# Mutations in a minibinder against a PRC-barrel domain protein

The target is a PRC-barrel domain-containing protein from a Clostridia bacterium.

Target sequence: MRKGREIKNLPVIDVISGQQLGYVTGFKIAEHEVLEGLYMVSPDQKVHYLSREAISRIGKDAVLVKAGSEQVILDAPSAWSAEGGLNGSAVMTSTGEVLGVLSDILFEETKGHILGYEVSDGYFKDLIWGRKVIPVANVLTWGKDTVIVDERV

Starting binder sequence: SEEEEEEEEIEIVLEKVREALKRHKEPPVVELDEDEDYLYIFFAEPGSNIETGENVRVKEIIRINVKKFKNFKKLKKKIKKVIASQ

Here is the predicted structure of the unmutated complex.
């Protein structure tokens, strides 16, 4: 399991040549459920897209890529996102109780499934009660401005 | 006694916890974050495997702040209490 913020700014290394290709600058999430790929900035400051097929391993200190084919490293679309579309969306229960804002993702490294979303309610509640982690299955609605969750006891 | 607290590495404590959990019919997955600040306990639906990514369906996630515990004996007790409450 890794957090989204743990993989940002990791060097991207080609496993064949040992050459550093760039740094992780973002990630792409498909339908809120899967880490589909990573964005990398190269030394020429261009942004590239690395699909899960291109990624050999998301390691502790580096992302390793299978750069045996140029076709696995693509140009990033102009509308790429550094934080996988996390724009500080509000998180609210189905009863109208505000929990906080989306702050990070937790994912499993093997297939990229999102395990849950971290929610920060600001400094005071985070210090006293800690952050909530909402399983993907507990999200009822992915709204443009508000995420509605089912918080069971 | 509280004088019996030995400084164990958190990884050794987690390994002992994971080994004890193998006796459960539906063991949760316990993982430490990279900075070793937070411990995550994942409760998944039957047939879900978080480690292989197969049929992943998580129903509850509990986060524990490791740094709020002065010794790992108290942390281990907290982990057991959380698991028993599910």

All structures and binding outcomes here are computed predictions, not measurements.

1. Computed for E34K+Y40H+T52V: weaker binding than the starting sequence. In the parent, binder E34 forms a salt bridge with target R2, while binder Y40 rests against target M1, K3, L106 and V133 and hydrogen-bonds to K3 and E118. Binder T52 only grazes the target. Reversing the charge or shrinking the ring could be costly, but the variant has no reliable placement to check.

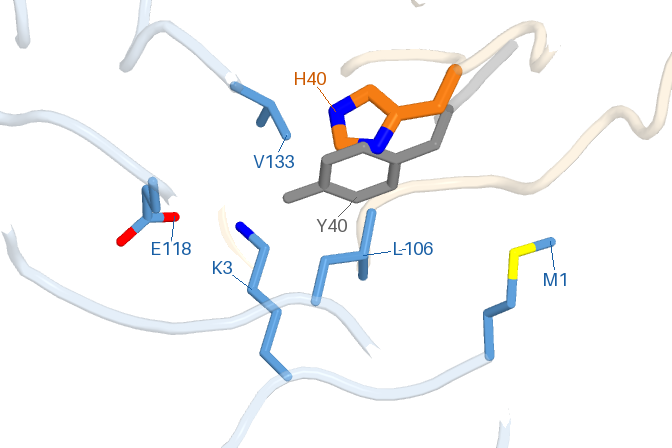
Binder Y40H near target M1, K3, L106, E118 and V133, with the old side chain gray, the new one orange and target residues blue. The close-ups each come from a single predicted structure, whose polar contacts are dashed; the text goes by what most predictions agree on, which may be fewer bonds.

2. Variant Y40H+T52I is predicted to be a severely compromised binder. Its placement is again uncertain. Both variants so far put a smaller, more polar histidine at binder position 40, which may cover target L106 and V133 poorly. Both also change T52, so the cause is not isolated.

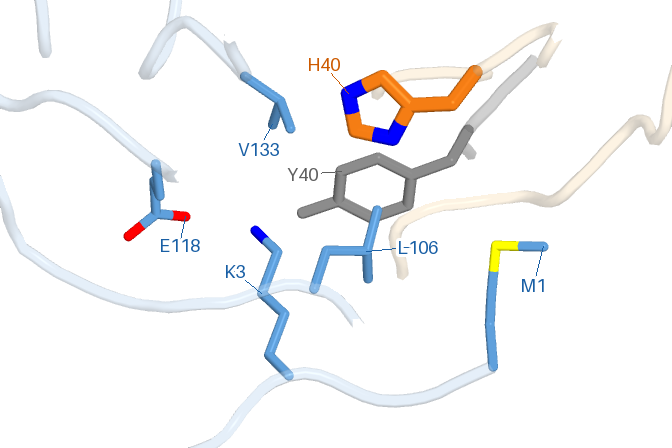
Binder Y40H beside target M1, K3, L106, E118 and V133.

3. Carrying F42W+E51S+I61E, the binder is predicted to bind far worse than the parent sequence. No dependable complex emerges. In the parent, binder F42 lies against target M1, L106 and L115, binder I61 against target V133 and P135, and binder E51 makes a backbone hydrogen bond to target T110. Extra bulk or a carboxylate on these nonpolar surfaces is a plausible cause.

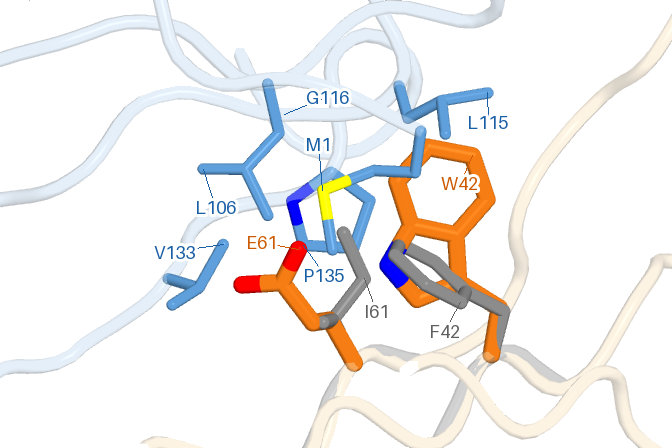
Binder I61E and F42W, overlaid on the parent's pose, with target M1, L106, L115, V133 and P135.

4. With I61G+K68E, modelled binding drops sharply. Glycine removes the side chain covering target V133 and P135, and glutamate cannot donate the hydrogen bond that binder K68 gives to the backbone of target L127. Either loss may matter, and the variant's position on the target is unresolved.

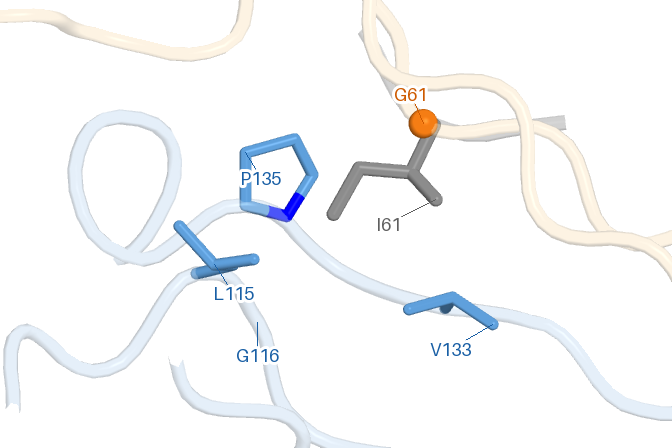
Binder I61G, overlaid on the parent's pose, near target L115, G116, V133 and P135.

5. Computed for E31Q+G53R+E54Q: much weaker binding. In the parent, binder E31 touches target M1, binder G53 makes a backbone hydrogen bond to target H113, and binder E54 brushes target K111. Arginine may crowd this loop or disturb a turn that suits glycine, but there is no trustworthy pose to confirm it.

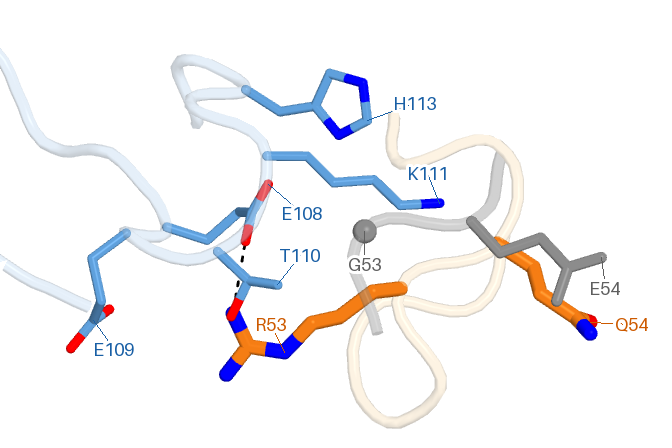
Binder G53R and E54Q near target E108, T110, K111 and H113.

6. Variant I64V behaves as a poorer binder in the model. Binder I64, on the third strand, has no persistent target contact, and the valine variant cannot be placed with confidence. The contacts do not explain this result.

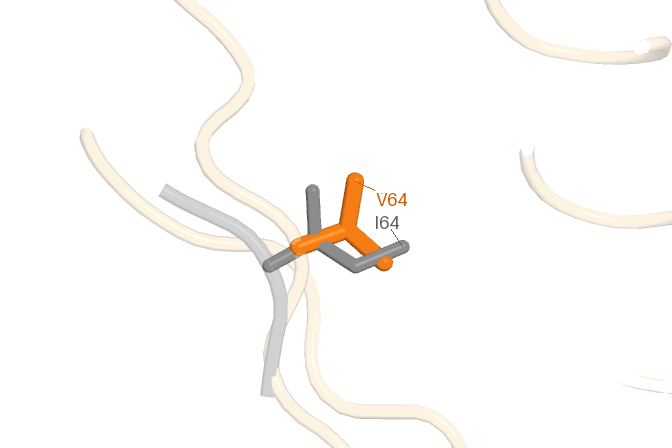
Binder I64V overlaid on the parent's pose, with no target residue close enough to draw.

7. Carrying E51K+R63N+I64V, the binder is predicted to bind better and becomes the parent sequence. Binder R63 had a salt bridge to target E118 and lay against R131 and V133. Binder N63 instead meets target G130 and hydrogen-bonds to the R131 backbone. Binder V64 now touches target W129, and K51 keeps the backbone bond to target T110. Elsewhere, binder Y38 reaches target G130 and binder E36 pairs with target K3 and R5. The shorter asparagine may let the strand settle against the target loop. I64V was unfavorable alone, so its effect appears to depend on context.

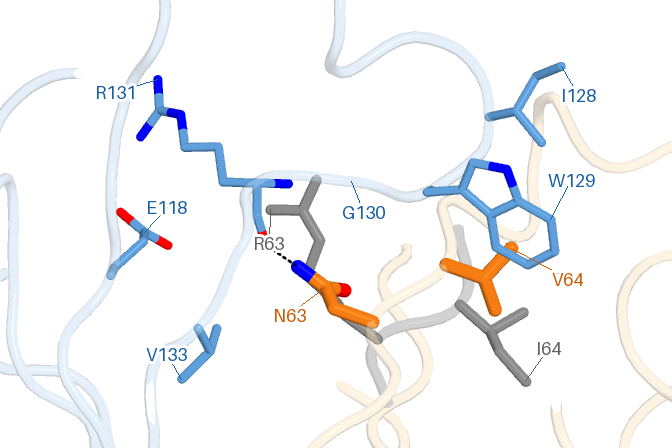
Binder R63N and I64V with target E118, W129, G130, R131 and V133.

8. With E54D+N63G, modelled binding holds about steady. Binder D54 gains a salt bridge to target K111, while G63 gives up asparagine's contacts and barely reaches target R131. Binder Y38 picks up a hydrogen bond to the R131 backbone, and binder N65 loses its backbone bond to target I128. Gains and losses may cancel, and the parent is kept.

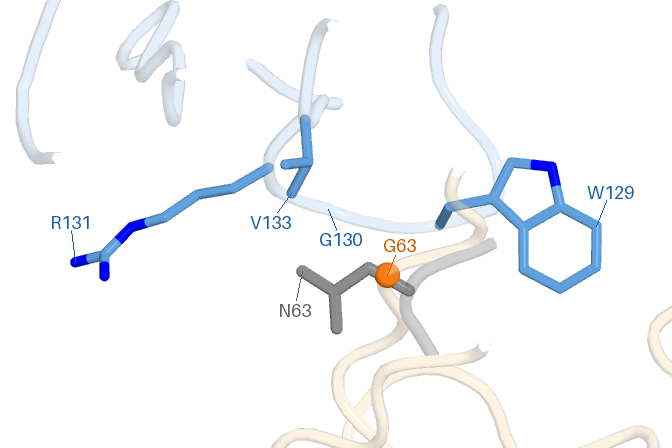
Binder N63G near target W129, G130, R131 and V133.

9. Computed for N65V: tighter binding. Valine retains the backbone-to-backbone hydrogen bond with target I128 and adds nonpolar contact with that residue. A β-branched side chain suits a strand and a hydrophobic neighbor, which probably explains the gain, even though binder E36 loses its salt bridges. This mutation is carried forward.

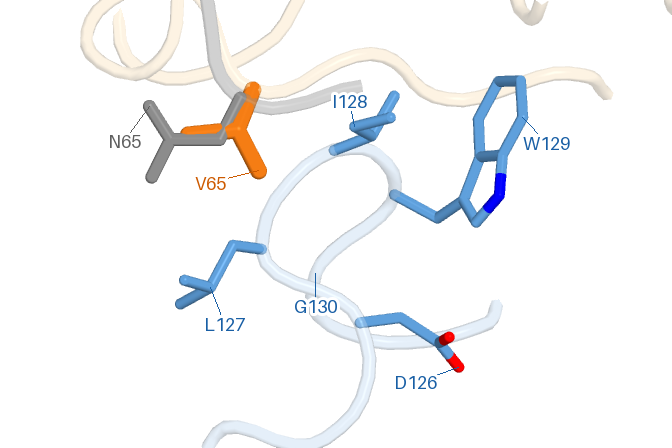
Binder N65V beside target L127, I128, W129 and G130.

10. Variant E31V+F69W is modelled as roughly equivalent to the parent sequence. Binder V31 loses the hydrogen bond to the target M1 backbone, and W69 only skims target I128, which F69 lay against. Binder D33 takes over the M1 bond and D35 replaces it in pairing with target K3, perhaps compensating. Neither mutation is kept.

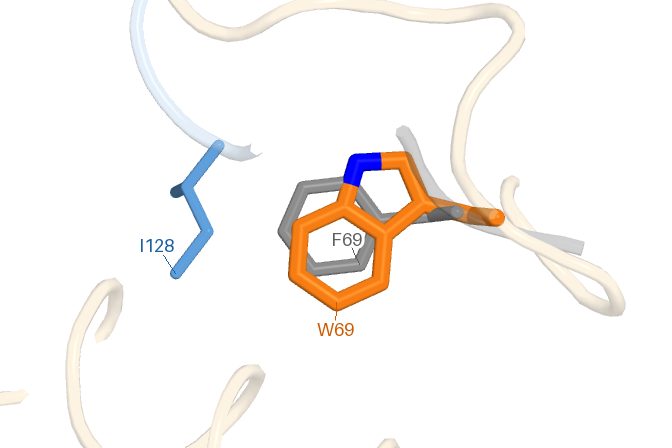
Binder F69W next to target I128.

11. Carrying Y40W+G53S+F69M, the binder is expected to bind worse than the parent sequence. Binder W40 still covers target M1 and L106 but loses K3, and M69 loses target I128. Binder S53 trades the backbone bond to target H113 for hydrogen bonds to E108 and K111 and contact with T110. These new polar contacts seem not to repay the losses, though no single mutation can be blamed.

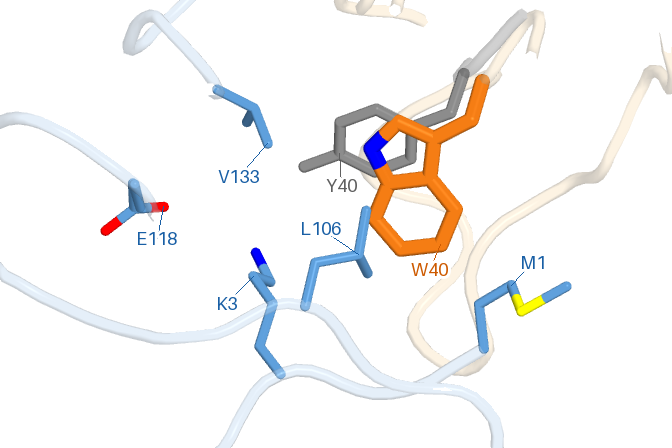
Binder Y40W with target M1, K3, L106, E118 and V133.

12. With E54W, predicted binding drops. Tryptophan, like glutamate, hardly contacts target K111, so the large ring finds nothing to cover. Removing a negative charge near that lysine may contribute, but the contacts give no clear explanation.

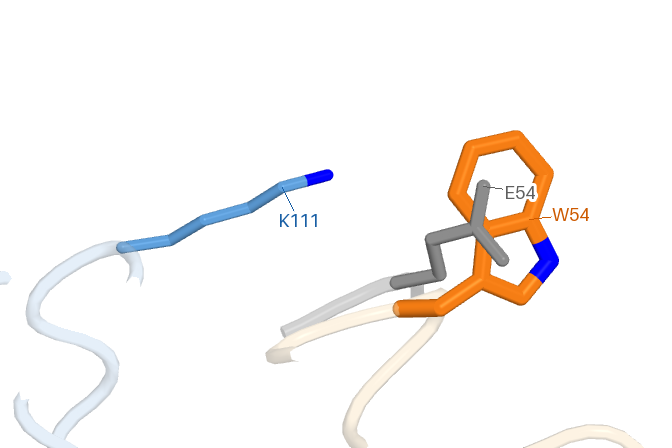
Binder E54W near target K111.

13. Computed for E31N+Y38E+Y40M: essentially unaltered binding. Binder N31 touches target M1 without the former hydrogen bond. Binder E38 leaves target G130 and R131 for a salt bridge with K3, while M40 retains only target L106 and binder I50 reaches M1. Position 40 thus tolerates a nonaromatic, hydrophobic side chain in this combination. The parent stays.

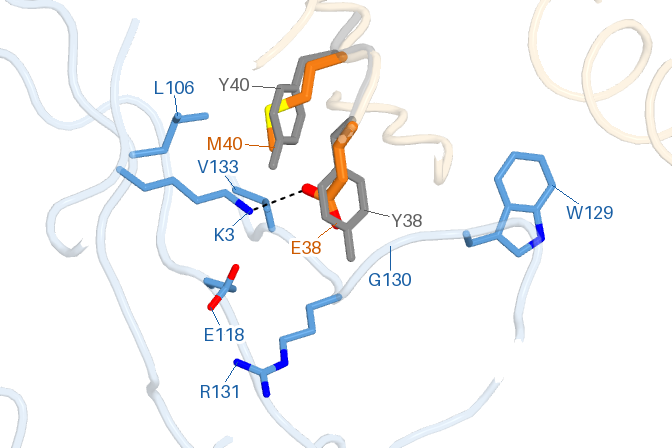
Binder Y40M and Y38E with target K3, L106, G130 and R131.

14. Variant E31D+V56I is predicted to match the parent sequence. Binder I56 keeps its contact with target H113 and extends to L115. The shorter D31 loses the target M1 backbone, which binder D33 engages instead. With no net gain, neither mutation is retained.

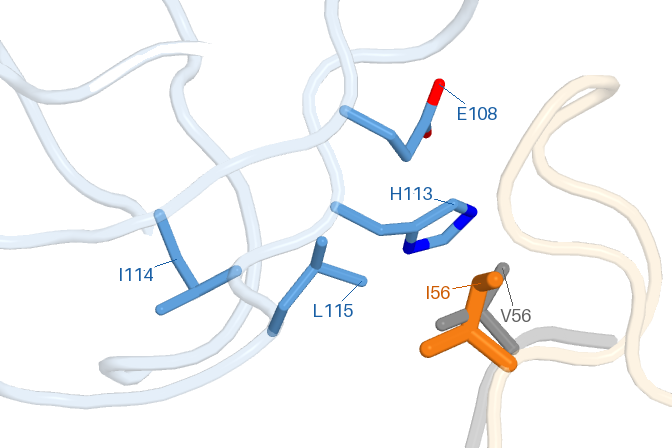
Binder V56I near target E108, H113, I114 and L115.

15. Carrying K68Y, the binder is modelled to bind like the parent sequence, which stays. Both side chains lie against target L127 and I128. Lysine's hydrocarbon stem and tyrosine's ring apparently serve equally well, suggesting that positive charge is unnecessary here.

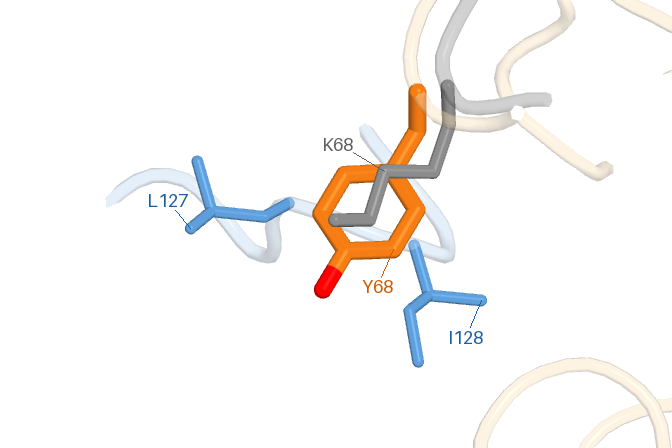
Binder K68Y against target L127 and I128.

16. With K59V+N63R, predicted binding stays about level. Binder V59 exchanges a backbone bond to target N138 for contact with A137. Binder R63 regains target E118 and V133 and keeps the bond to the R131 backbone, but loses the one to W129 and approaches the like-charged R5. Arginine is tolerated here, which cautions against crediting R63N alone for variant 7. The parent is unchanged.

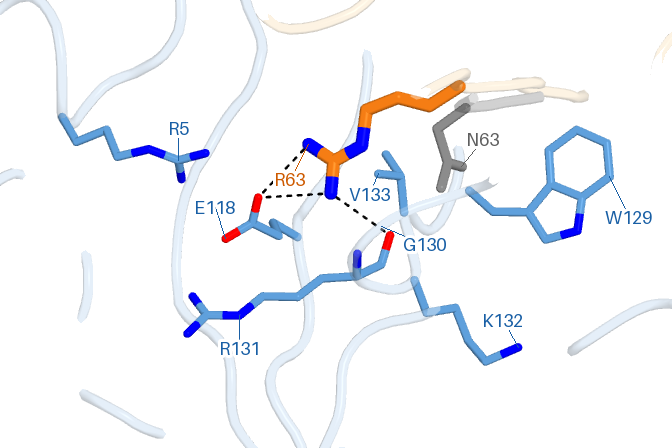
Binder N63R with target R5, E118, W129, R131 and V133.

17. Computed for E34N+Y38F: tighter binding, and both mutations are carried forward. Binder E34 sat against target E6 and K60, whereas N34 only brushes them. Binder F38 stays on target G130 but lacks tyrosine's hydrogen bond to the R131 backbone. Binder N63 gains a backbone-to-backbone bond and close contact with G130, and binder E31 now rests against target M1. Less repulsion from E6 or a closer fit at G130 could account for the gain.

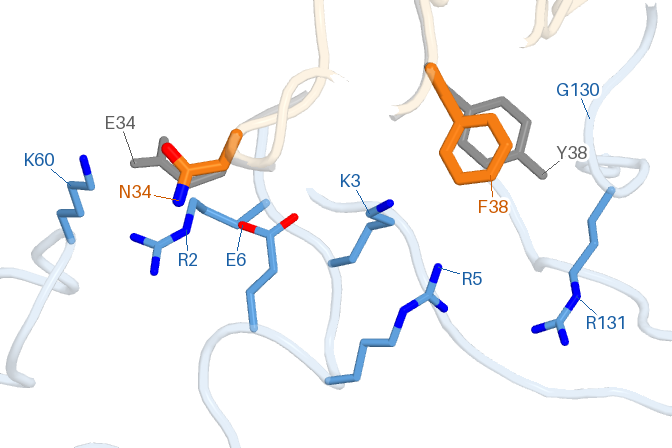
Binder Y38F and E34N near target R2, E6, K60, G130 and R131.

18. Variant E31D is predicted to be a weaker binder, so the parent stays. Aspartate keeps the hydrogen bond to the target M1 backbone but loses glutamate's packing against that residue. This may matter only in the present parent: in variant 14, where E31D accompanied V56I without penalty, the parent lacked that packing.

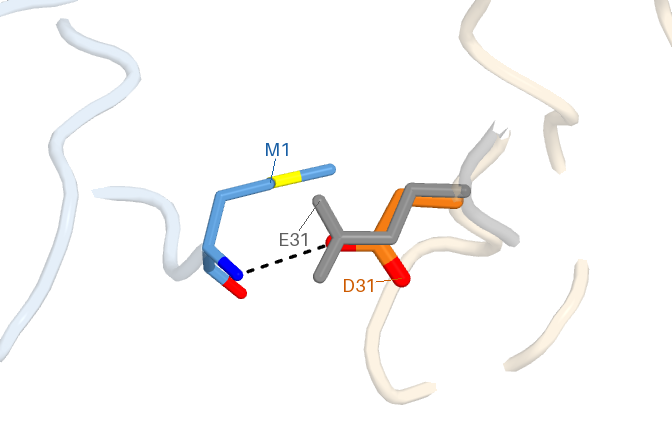
Binder E31D next to target M1.

The best design is variant 17, carrying E34N+Y38F+E51K+R63N+I64V+N65V. It is predicted to bind far better than the starting sequence, with a confidently modelled interface.

Final binder sequence: SEEEEEEEEIEIVLEKVREALKRHKEPPVVELDNDEDFLYIFFAEPGSNIKTGENVRVKEIINVVVKKFKNFKKLKKKIKKVIASQ

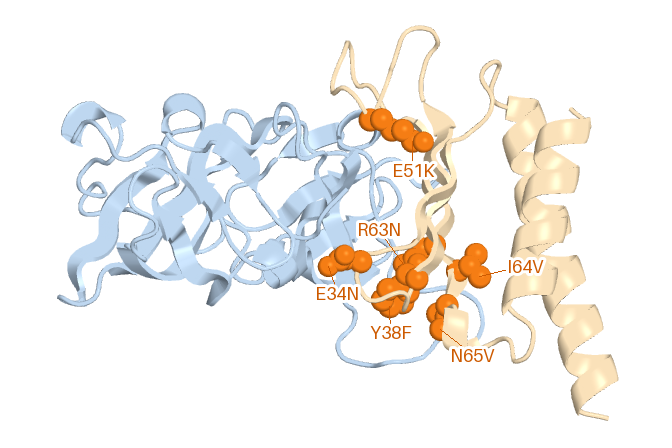
The final complex, with the target pale blue, the binder pale orange and side chains that differ from the start as orange spheres.

The predictions favor a binder strand that hydrogen-bonds to the target backbone from I128 to R131, with nonpolar side chains around I128 and W129. Valine at binder position 65 is the clearest single gain. Binder I62, V64, F69 and the first helix (E9, I12, V13, K16) complete this cover, and position 68 accepts lysine or tyrosine. Asparagine fits binder position 63, though arginine and glycine are tolerated in combination. Binder F38 on target G130 is favored together with a neutral N34 near target E6.

The other nonpolar surface, target M1, L106, L115, V133 and P135, is matched by hydrophobic binder residues Y40, F42, I50, V58 and I61. At the edges, binder E31 and D33 meet target M1 and K3, while binder K51, G53 and K59 make backbone hydrogen bonds to target T110, H113 and N138.

The predictions disfavor tryptophan at binder position 54 and, in the final design, aspartate at 31. Histidine or tryptophan at 40, tryptophan at 42, and replacements of G53 or I61 also warrant caution, though each was tested only alongside other mutations.